Refining a minibinder against a GYD domain-containing protein

The target was a GYD domain-containing protein from Nitrobacteraceae, and the sequence used may represent just one domain of it.

Target sequence: MHFCLTGQYTPRALNAILENPKTDRQEAARKLIEAAGGKLISMFSVAADGPGVLVIFDVPDPGAAPAISGLTVTAGTLQNVKLTRLFTQDEIKQVRQNAAKLRSSYTPPGS

The binder was a minibinder of 79 residues.

Starting sequence: GEYRFVFRGANGGTLEIYYPPYAFTDEESRSVLEILRRLADILLREAEAIEDPERRESNRRLLEETRRRVEELLAELDS

This is the structural model for those sequences.
Amino acid sequence: MHFCLTGQYTPRALNAILENPKTDRQEAARKLIEAAGGKLISMFSVAADGPGVLVIFDVPDPGAAPAISGLTVTAGTLQNVKLTRLFTQDEIKQVRQNAAKLRSSYTPPGS
Amino acid sequence: GEYRFVFRGANGGTLEIYYPPYAFTDEESRSVLEILRRLADILLREAEAIEDPERRESNRRLLEETRRRVEELLAELDS
């Protein structure tokens, strides 16, 4: 399953990065995601409402995604974290095909 | 519908999770909701160490509400 995590560095985390500006945040994210049984797909720095990240990853168990994002909160690394389920184009095509098959069997309210 | 879960850590970290029911099977939903409950329990335990009483109570109230909502959804999956 694919997920997108977005978040902004907390003031504490940003101060720690400025004290060690060669820190490899992608490697840290990759290690955490892999420890949860997942794979890092892409990671970007963002400059929206402050310095932050956008991370796209894949996990076999969807419970791993909130575990990964929860650890960023408990560690105090990120704030305003949002976790979004992503569908591949193959997945969304299958969802649409399943809905189309069910439509002929569905009796809407008022019929 | 509106399945938005909010958490706040003792150290200032925040998390919003949108859990739409159409995105998951019942088994997948249970897996997600159980992790959200555990996260709320962890953050409630950590909130007890917050020195400022106002901040401690604010975090406790938010996290108890989130946990309560998660537990309601887990119970619905079992019915």

The site on the target included a helical stretch from P62 to T74 and a strand from V81 to R85, with M1, F3, D61, N80, F87 and V95 among the residues around them. Nothing here rests on measurement, as every structure and effect is a prediction. Each step was compared with the parent sequence, meaning the best design up to that point. At the outset, the binder could not be placed on the target with confidence.

The first step replaced E with R at position 46, in the binder's first helix. In terms of binding the target, this presumably left the binder on par with the parent sequence. The charge was reversed, but neither version had a reliable placement from which to read contacts. E46 stayed.

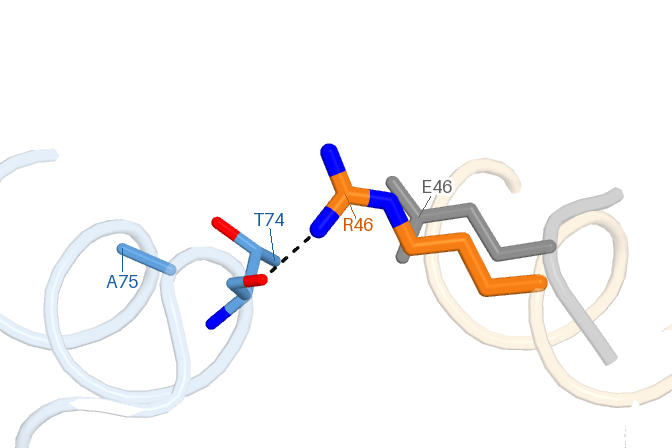
E to R at position 46 near target T74 and A75, with the old side chain gray, the new one orange and target residues blue. In every panel, a dashed line is a polar contact in that particular model; the text follows the consensus of the predictions, so the two can differ.

Step 2 replaced I with E at position 42 of the same helix. Judged against the parent sequence, it conferred essentially no change in predicted binding. Trading a hydrocarbon side chain for an acid left the binding mode unresolved, and I42 was kept.

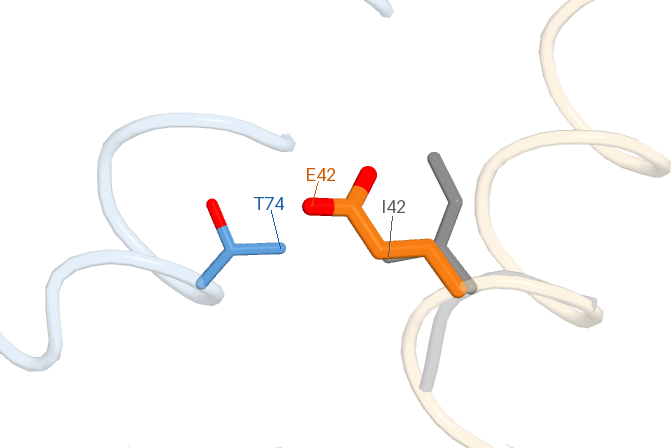
I to E at position 42, with target T74.

Step 3 was E to K at position 28, early in that helix. The change was predicted to hurt binding and was dropped. Acids tend to stabilize the start of a helix, so a lysine may have been less suitable there, but no dependable contacts were available to explain the result.

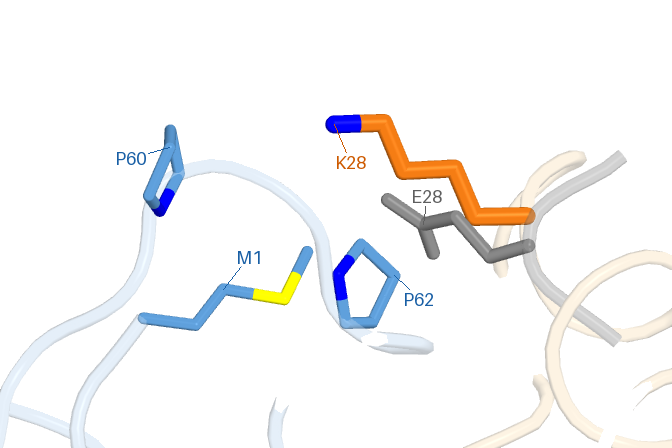
E to K at position 28, with target M1, P60 and P62.

Step 4 tried I to L at position 42. Relative to the parent sequence, computed binding persisted about unchanged. Leucine has the same size as isoleucine but branches differently, and it did no more than glutamate to settle the binder on the target. I42 remained.

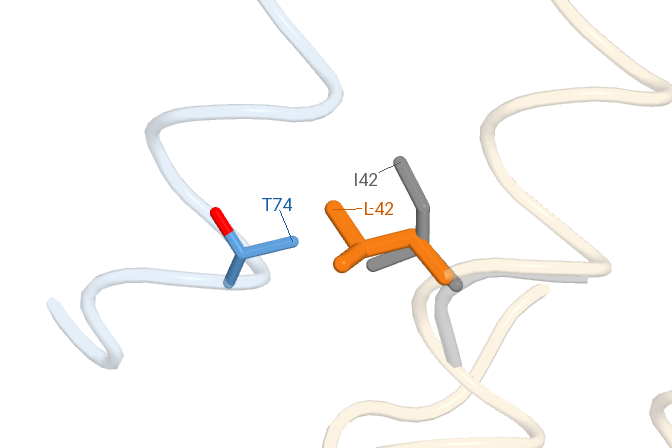
I to L at position 42, with target T74.

Step 5 replaced I with T at position 35, also in the first helix. Predicted binding after this replacement was stronger. The binder now had a credible position, in which T35 donated a hydrogen bond to the backbone of target G63 and rested against target P66 and A67. Glycine has no side chain to shield its backbone, so a small residue with a hydroxyl can approach closely. Isoleucine is bulkier and cannot make that bond, which probably accounted for the difference. T35 entered the parent sequence.

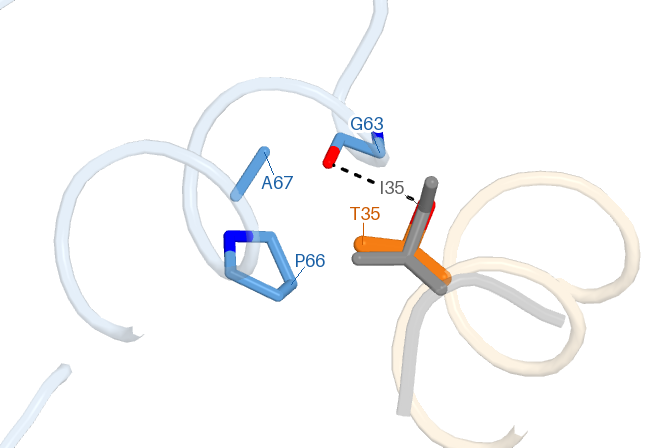
I to T at position 35, with target G63, P66 and A67.

Step 6 replaced F with Y at position 24, in the loop before that helix. This presumably made the binder far superior to the parent sequence in binding the target. F24 had lain against target M1, F3, P62 and R85, and Y24 kept these neighbors except F3. Elsewhere, binder T14 lost a hydrogen bond to the backbone of target N80. These contacts did not explain so large a gain, although a ring with a polar tip may suit a patch that mixes nonpolar groups with an arginine. Y24 was carried forward.

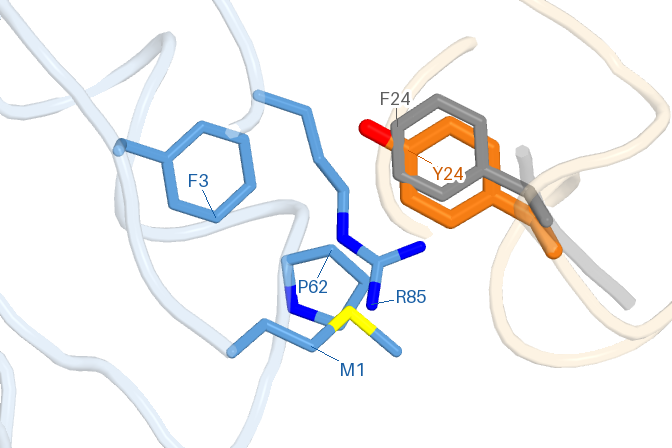
F to Y at position 24, with target M1, F3, P62 and R85.

Step 7 was Y to E at position 3, in the binder's first strand. Judged against the parent sequence, it conferred improved binding in the model. Neither residue touched the target consistently, but binder P20 now met target R85 and binder Y22 met target V95. The effect therefore seemed indirect, perhaps a shift in how the loop holding those binder residues was presented. E3 was adopted.

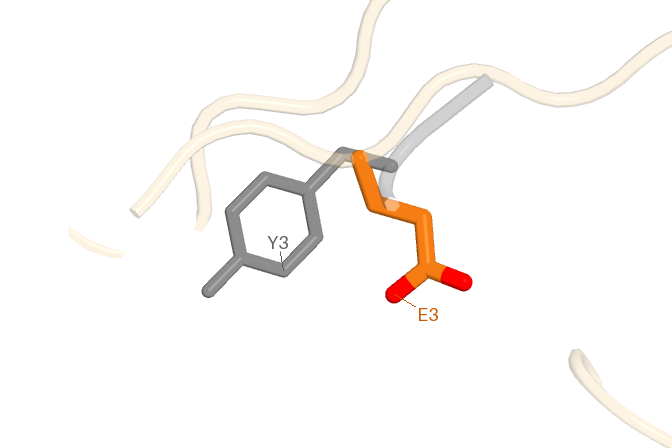
Y to E at position 3, with no target residue close enough to be drawn.

Step 8 replaced Y with W at position 22 in that loop. The change was roughly neutral for predicted binding. Both rings sat against target F87 and V95, and a new hydrogen bond from the backbone of binder A23 to target R85 brought no clear benefit. The tyrosine apparently covered this hydrophobic patch well enough, and it stayed.

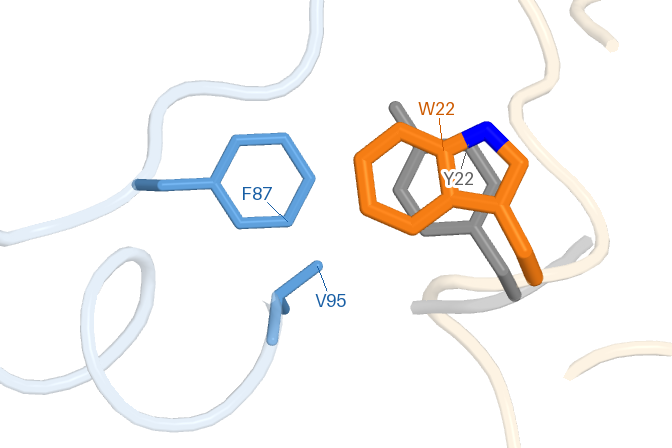
Y to W at position 22, with target F87 and V95.

Step 9 combined G to D at position 9, T to V at 14, Y to P at 18 and Y to L at 24. Relative to the parent sequence, modelled binding deteriorated sharply, and the binder no longer had a trustworthy placement. In the parent sequence, G9 had grazed target V73 and Y24 had covered target M1, P62 and R85. T14 and Y18, in the binder's second strand, had paired backbone to backbone with the target, T14 with N80 and V81 and Y18 with L83. Proline lacks the amide hydrogen used in such pairing, making it one plausible cause, but the replacements could not be separated. None was kept.

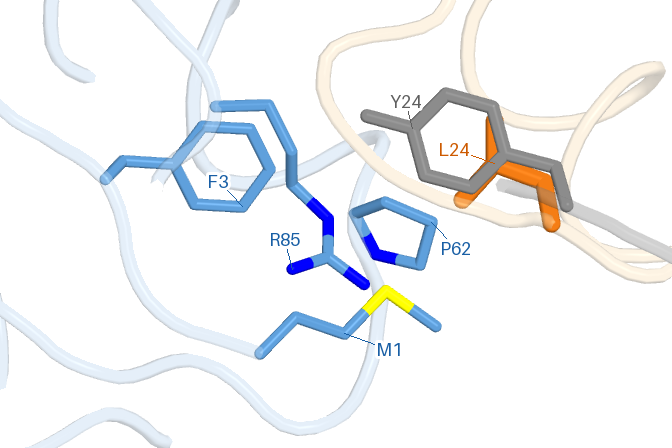
Y to L at position 24, with the variant laid onto the earlier design's pose beside target M1, F3, P62 and R85.

Step 10 made T to V at position 14, Y to F at 24, T to H at 35 and L to F at 39. Binding after these replacements was predicted to be much weaker. V14 preserved the backbone pairing but gave up threonine's side-chain hydrogen bond to target N80, while F24 kept the tyrosine's neighbors. H35 still touched target G63 but lost the hydrogen bond there, along with target P66 and A67. F39, in the first helix, added target T74 to the leucine's contact with target G70. Binder N11 gained a hydrogen bond to the backbone of target V73, and binder Y22 left target V95. Undoing the gains at positions 24 and 35 probably contributed, and the set was discarded.

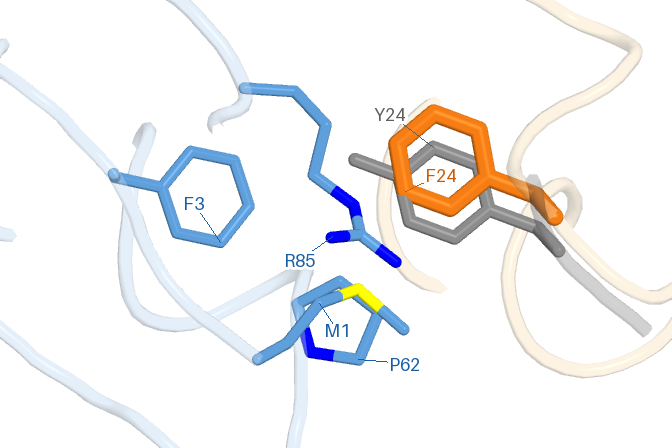
Y to F at position 24, with target M1, F3, P62 and R85.

Step 11 joined L to N at position 15, Y to W at 22, Y to L at 24 and S to Y at 31. In terms of binding the target, these presumably made the binder far inferior to the parent sequence, and its placement became uncertain. L15, in the second strand, had nestled against target S69, V73 and V81, a largely nonpolar spot that asparagine would be expected to suit poorly. S31, in the first helix, had hydrogen-bonded to target D61, where tyrosine may have been too large. W22 had been harmless alone, so suspicion fell on the others, including the loss of the ring at position 24. The parent sequence stood.

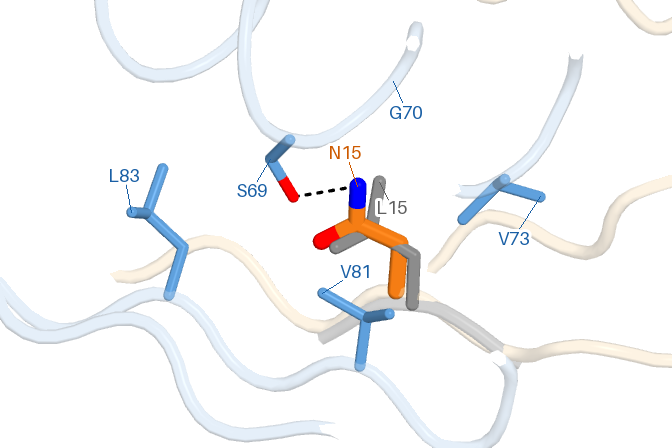
L to N at position 15, with target S69, G70, V73, V81 and L83.

Step 12 introduced N to S at position 11, I to T at 17, S to N at 31 and E to T at 46. Judged against the parent sequence, the group conferred greatly diminished predicted binding. I17 had leaned on target P66 and L83, whereas T17 kept only L83 and hydrogen-bonded to its backbone. N31 still bonded to target D61 and also pressed against it. Faint contacts from binder positions 11 and 46 disappeared. Elsewhere, hydrogen bonds were lost from binder T14 to target N80, binder Y18 to target L83 and binder T35 to target G63. Both the strand and the helix seemed to have loosened, though no single replacement could be blamed, and all were dropped.

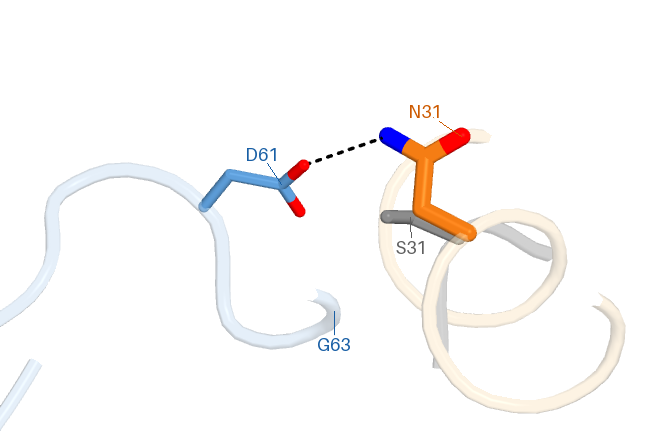
S to N at position 31, with target D61 and G63.

Step 13 brought together G to S at position 1, G to A at 9, I to V at 17 and Y to D at 18. The combination was predicted to help binding. S1 made no lasting contact, and A9 only brushed target V73, as glycine had. V17 held on to target L83 but not P66. D18 kept the backbone bond to target L83 without the tyrosine's contact with target T84. Binder N11 gained a hydrogen bond to the backbone of target V73, while binder T14 lost its backbone pairing with target N80. The contacts gave no clear reason for the gain, which belonged to the group as a whole. All four replacements joined the parent sequence.

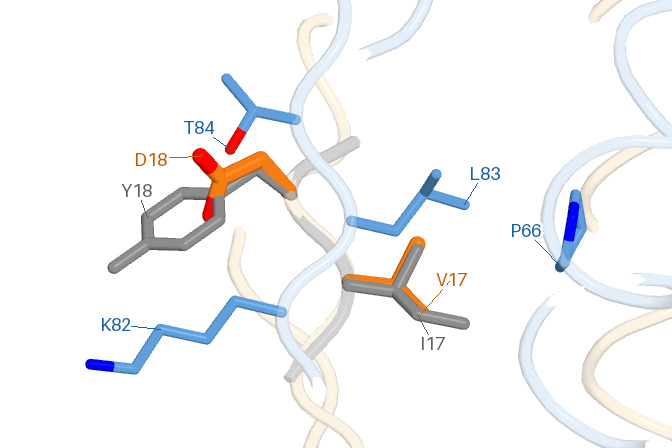
Y to D at position 18 and I to V at position 17, with target P66, K82, L83 and T84.

Step 14 combined D to P at position 18, Y to W at 22, D to E at 41 and E to D at 65. Relative to the parent sequence, computed binding deteriorated. P18 merely touched target L83, where aspartate had made a backbone hydrogen bond. W22 kept the tyrosine's partners, and positions 41 and 65, in the first and second helices, stayed clear of the target. Binder V17 reached target P66, but binder P20 lost target F87 and binder Y24 lost target R85. Broken strand pairing was the likeliest cause, consistent with step 9, though proline was never tried alone. The set was not kept.

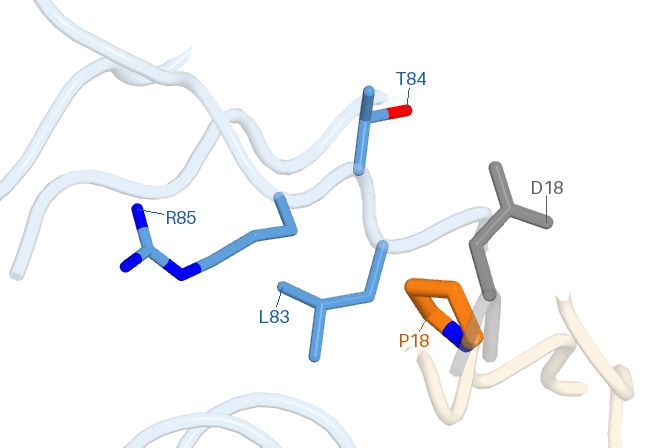
D to P at position 18, with target L83, T84 and R85.

Step 15 replaced Y with F at position 22. Expected binding after this replacement was about the same. Phenylalanine met target F87 and V95 just as tyrosine and tryptophan had, suggesting that the ring mattered more than its hydroxyl or exact size. Y22 remained.

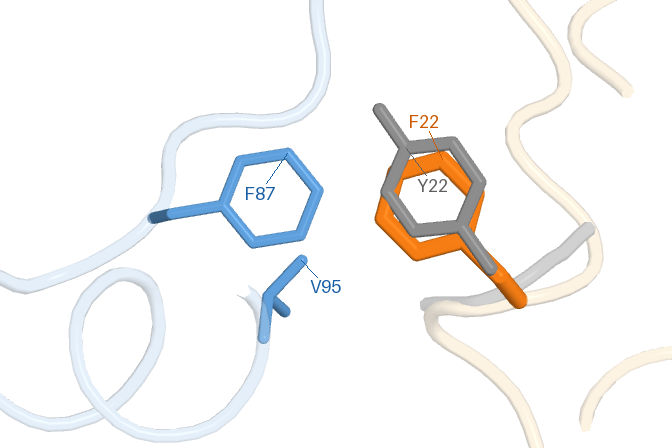
Y to F at position 22, with target F87 and V95.

Step 16 replaced L with I at position 39. This presumably left the binder on par with the parent sequence in binding the target. Leucine had rested on target G70, and isoleucine instead touched target P66, a helical turn away. One modest nonpolar contact apparently made up for the other, and L39 stayed.

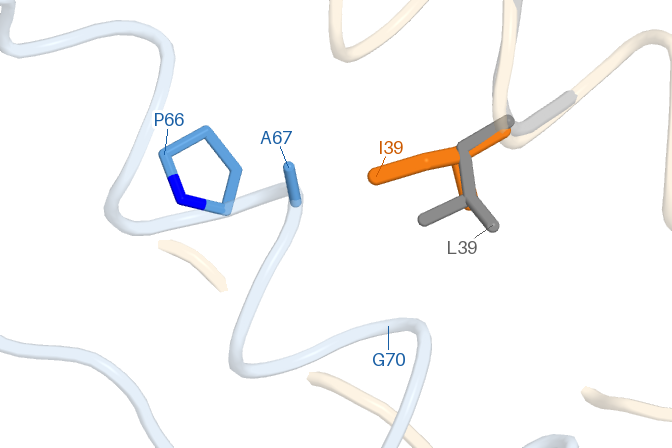
L to I at position 39, with target P66, A67 and G70.

Step 17 changed the first helix with E to M at position 28, S to I at 31, T to Y at 35 and L to Y at 36. Judged against the parent sequence, these conferred greatly diminished binding in the model, which could no longer position the binder reliably. E28 had lain against target M1 and P62, and L36 against target P66. S31 and T35 had hydrogen-bonded to target D61 and G63, respectively. Larger side chains probably crowded this close approach while removing its polar anchors, although their separate effects were unknown. They were discarded.

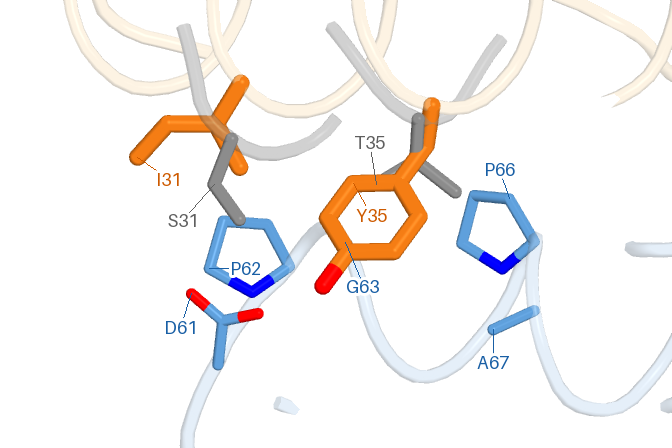
T to Y at position 35 and S to I at position 31, with target D61, P62, G63, P66 and A67.

The best design overall came from step 13 and carried S1, E3, A9, V17, D18, Y24 and T35 as its replacements. It had a confidently modelled interface and was predicted to bind far better than the starting design.

Final sequence: SEERFVFRAANGGTLEVDYPPYAYTDEESRSVLETLRRLADILLREAEAIEDPERRESNRRLLEETRRRVEELLAELDS

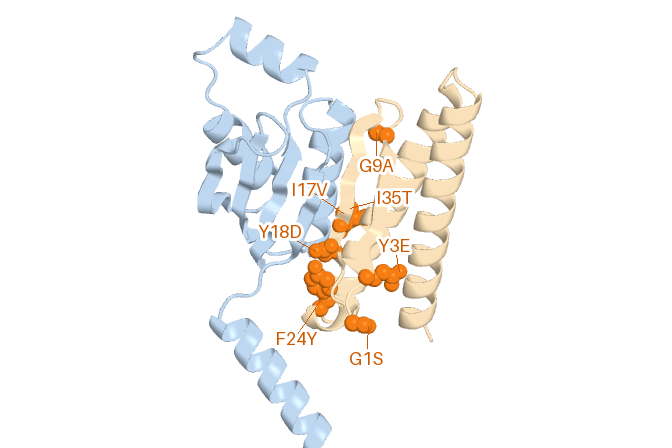
The final complex, with the target pale blue, the binder pale orange and side chains that differ from the start as orange spheres.

For this target, the predictions favored a binder strand that paired with target V81 and L83 through the backbones of positions 14, 16 and 18, with nonpolar L15 and V17 packing alongside. In the following loop, they favored tyrosine over phenylalanine at binder position 24, against target M1, P62 and R85, while any of the aromatic rings tried at position 22 served against target F87 and V95. Along the binder's helix, they favored small hydroxyl-bearing residues, S31 for target D61 and above all T35 for target G63, with V32, L36 and L39 covering target P62, P66 and G70. Away from the interface, glutamate was preferred to tyrosine at binder position 3.

The predictions disfavored lysine at binder position 28. On weaker evidence, drawn from combined replacements, they also argued against proline at 18, polar side chains at 15 and 17, leucine at 24 and bulky residues at 31 and 35.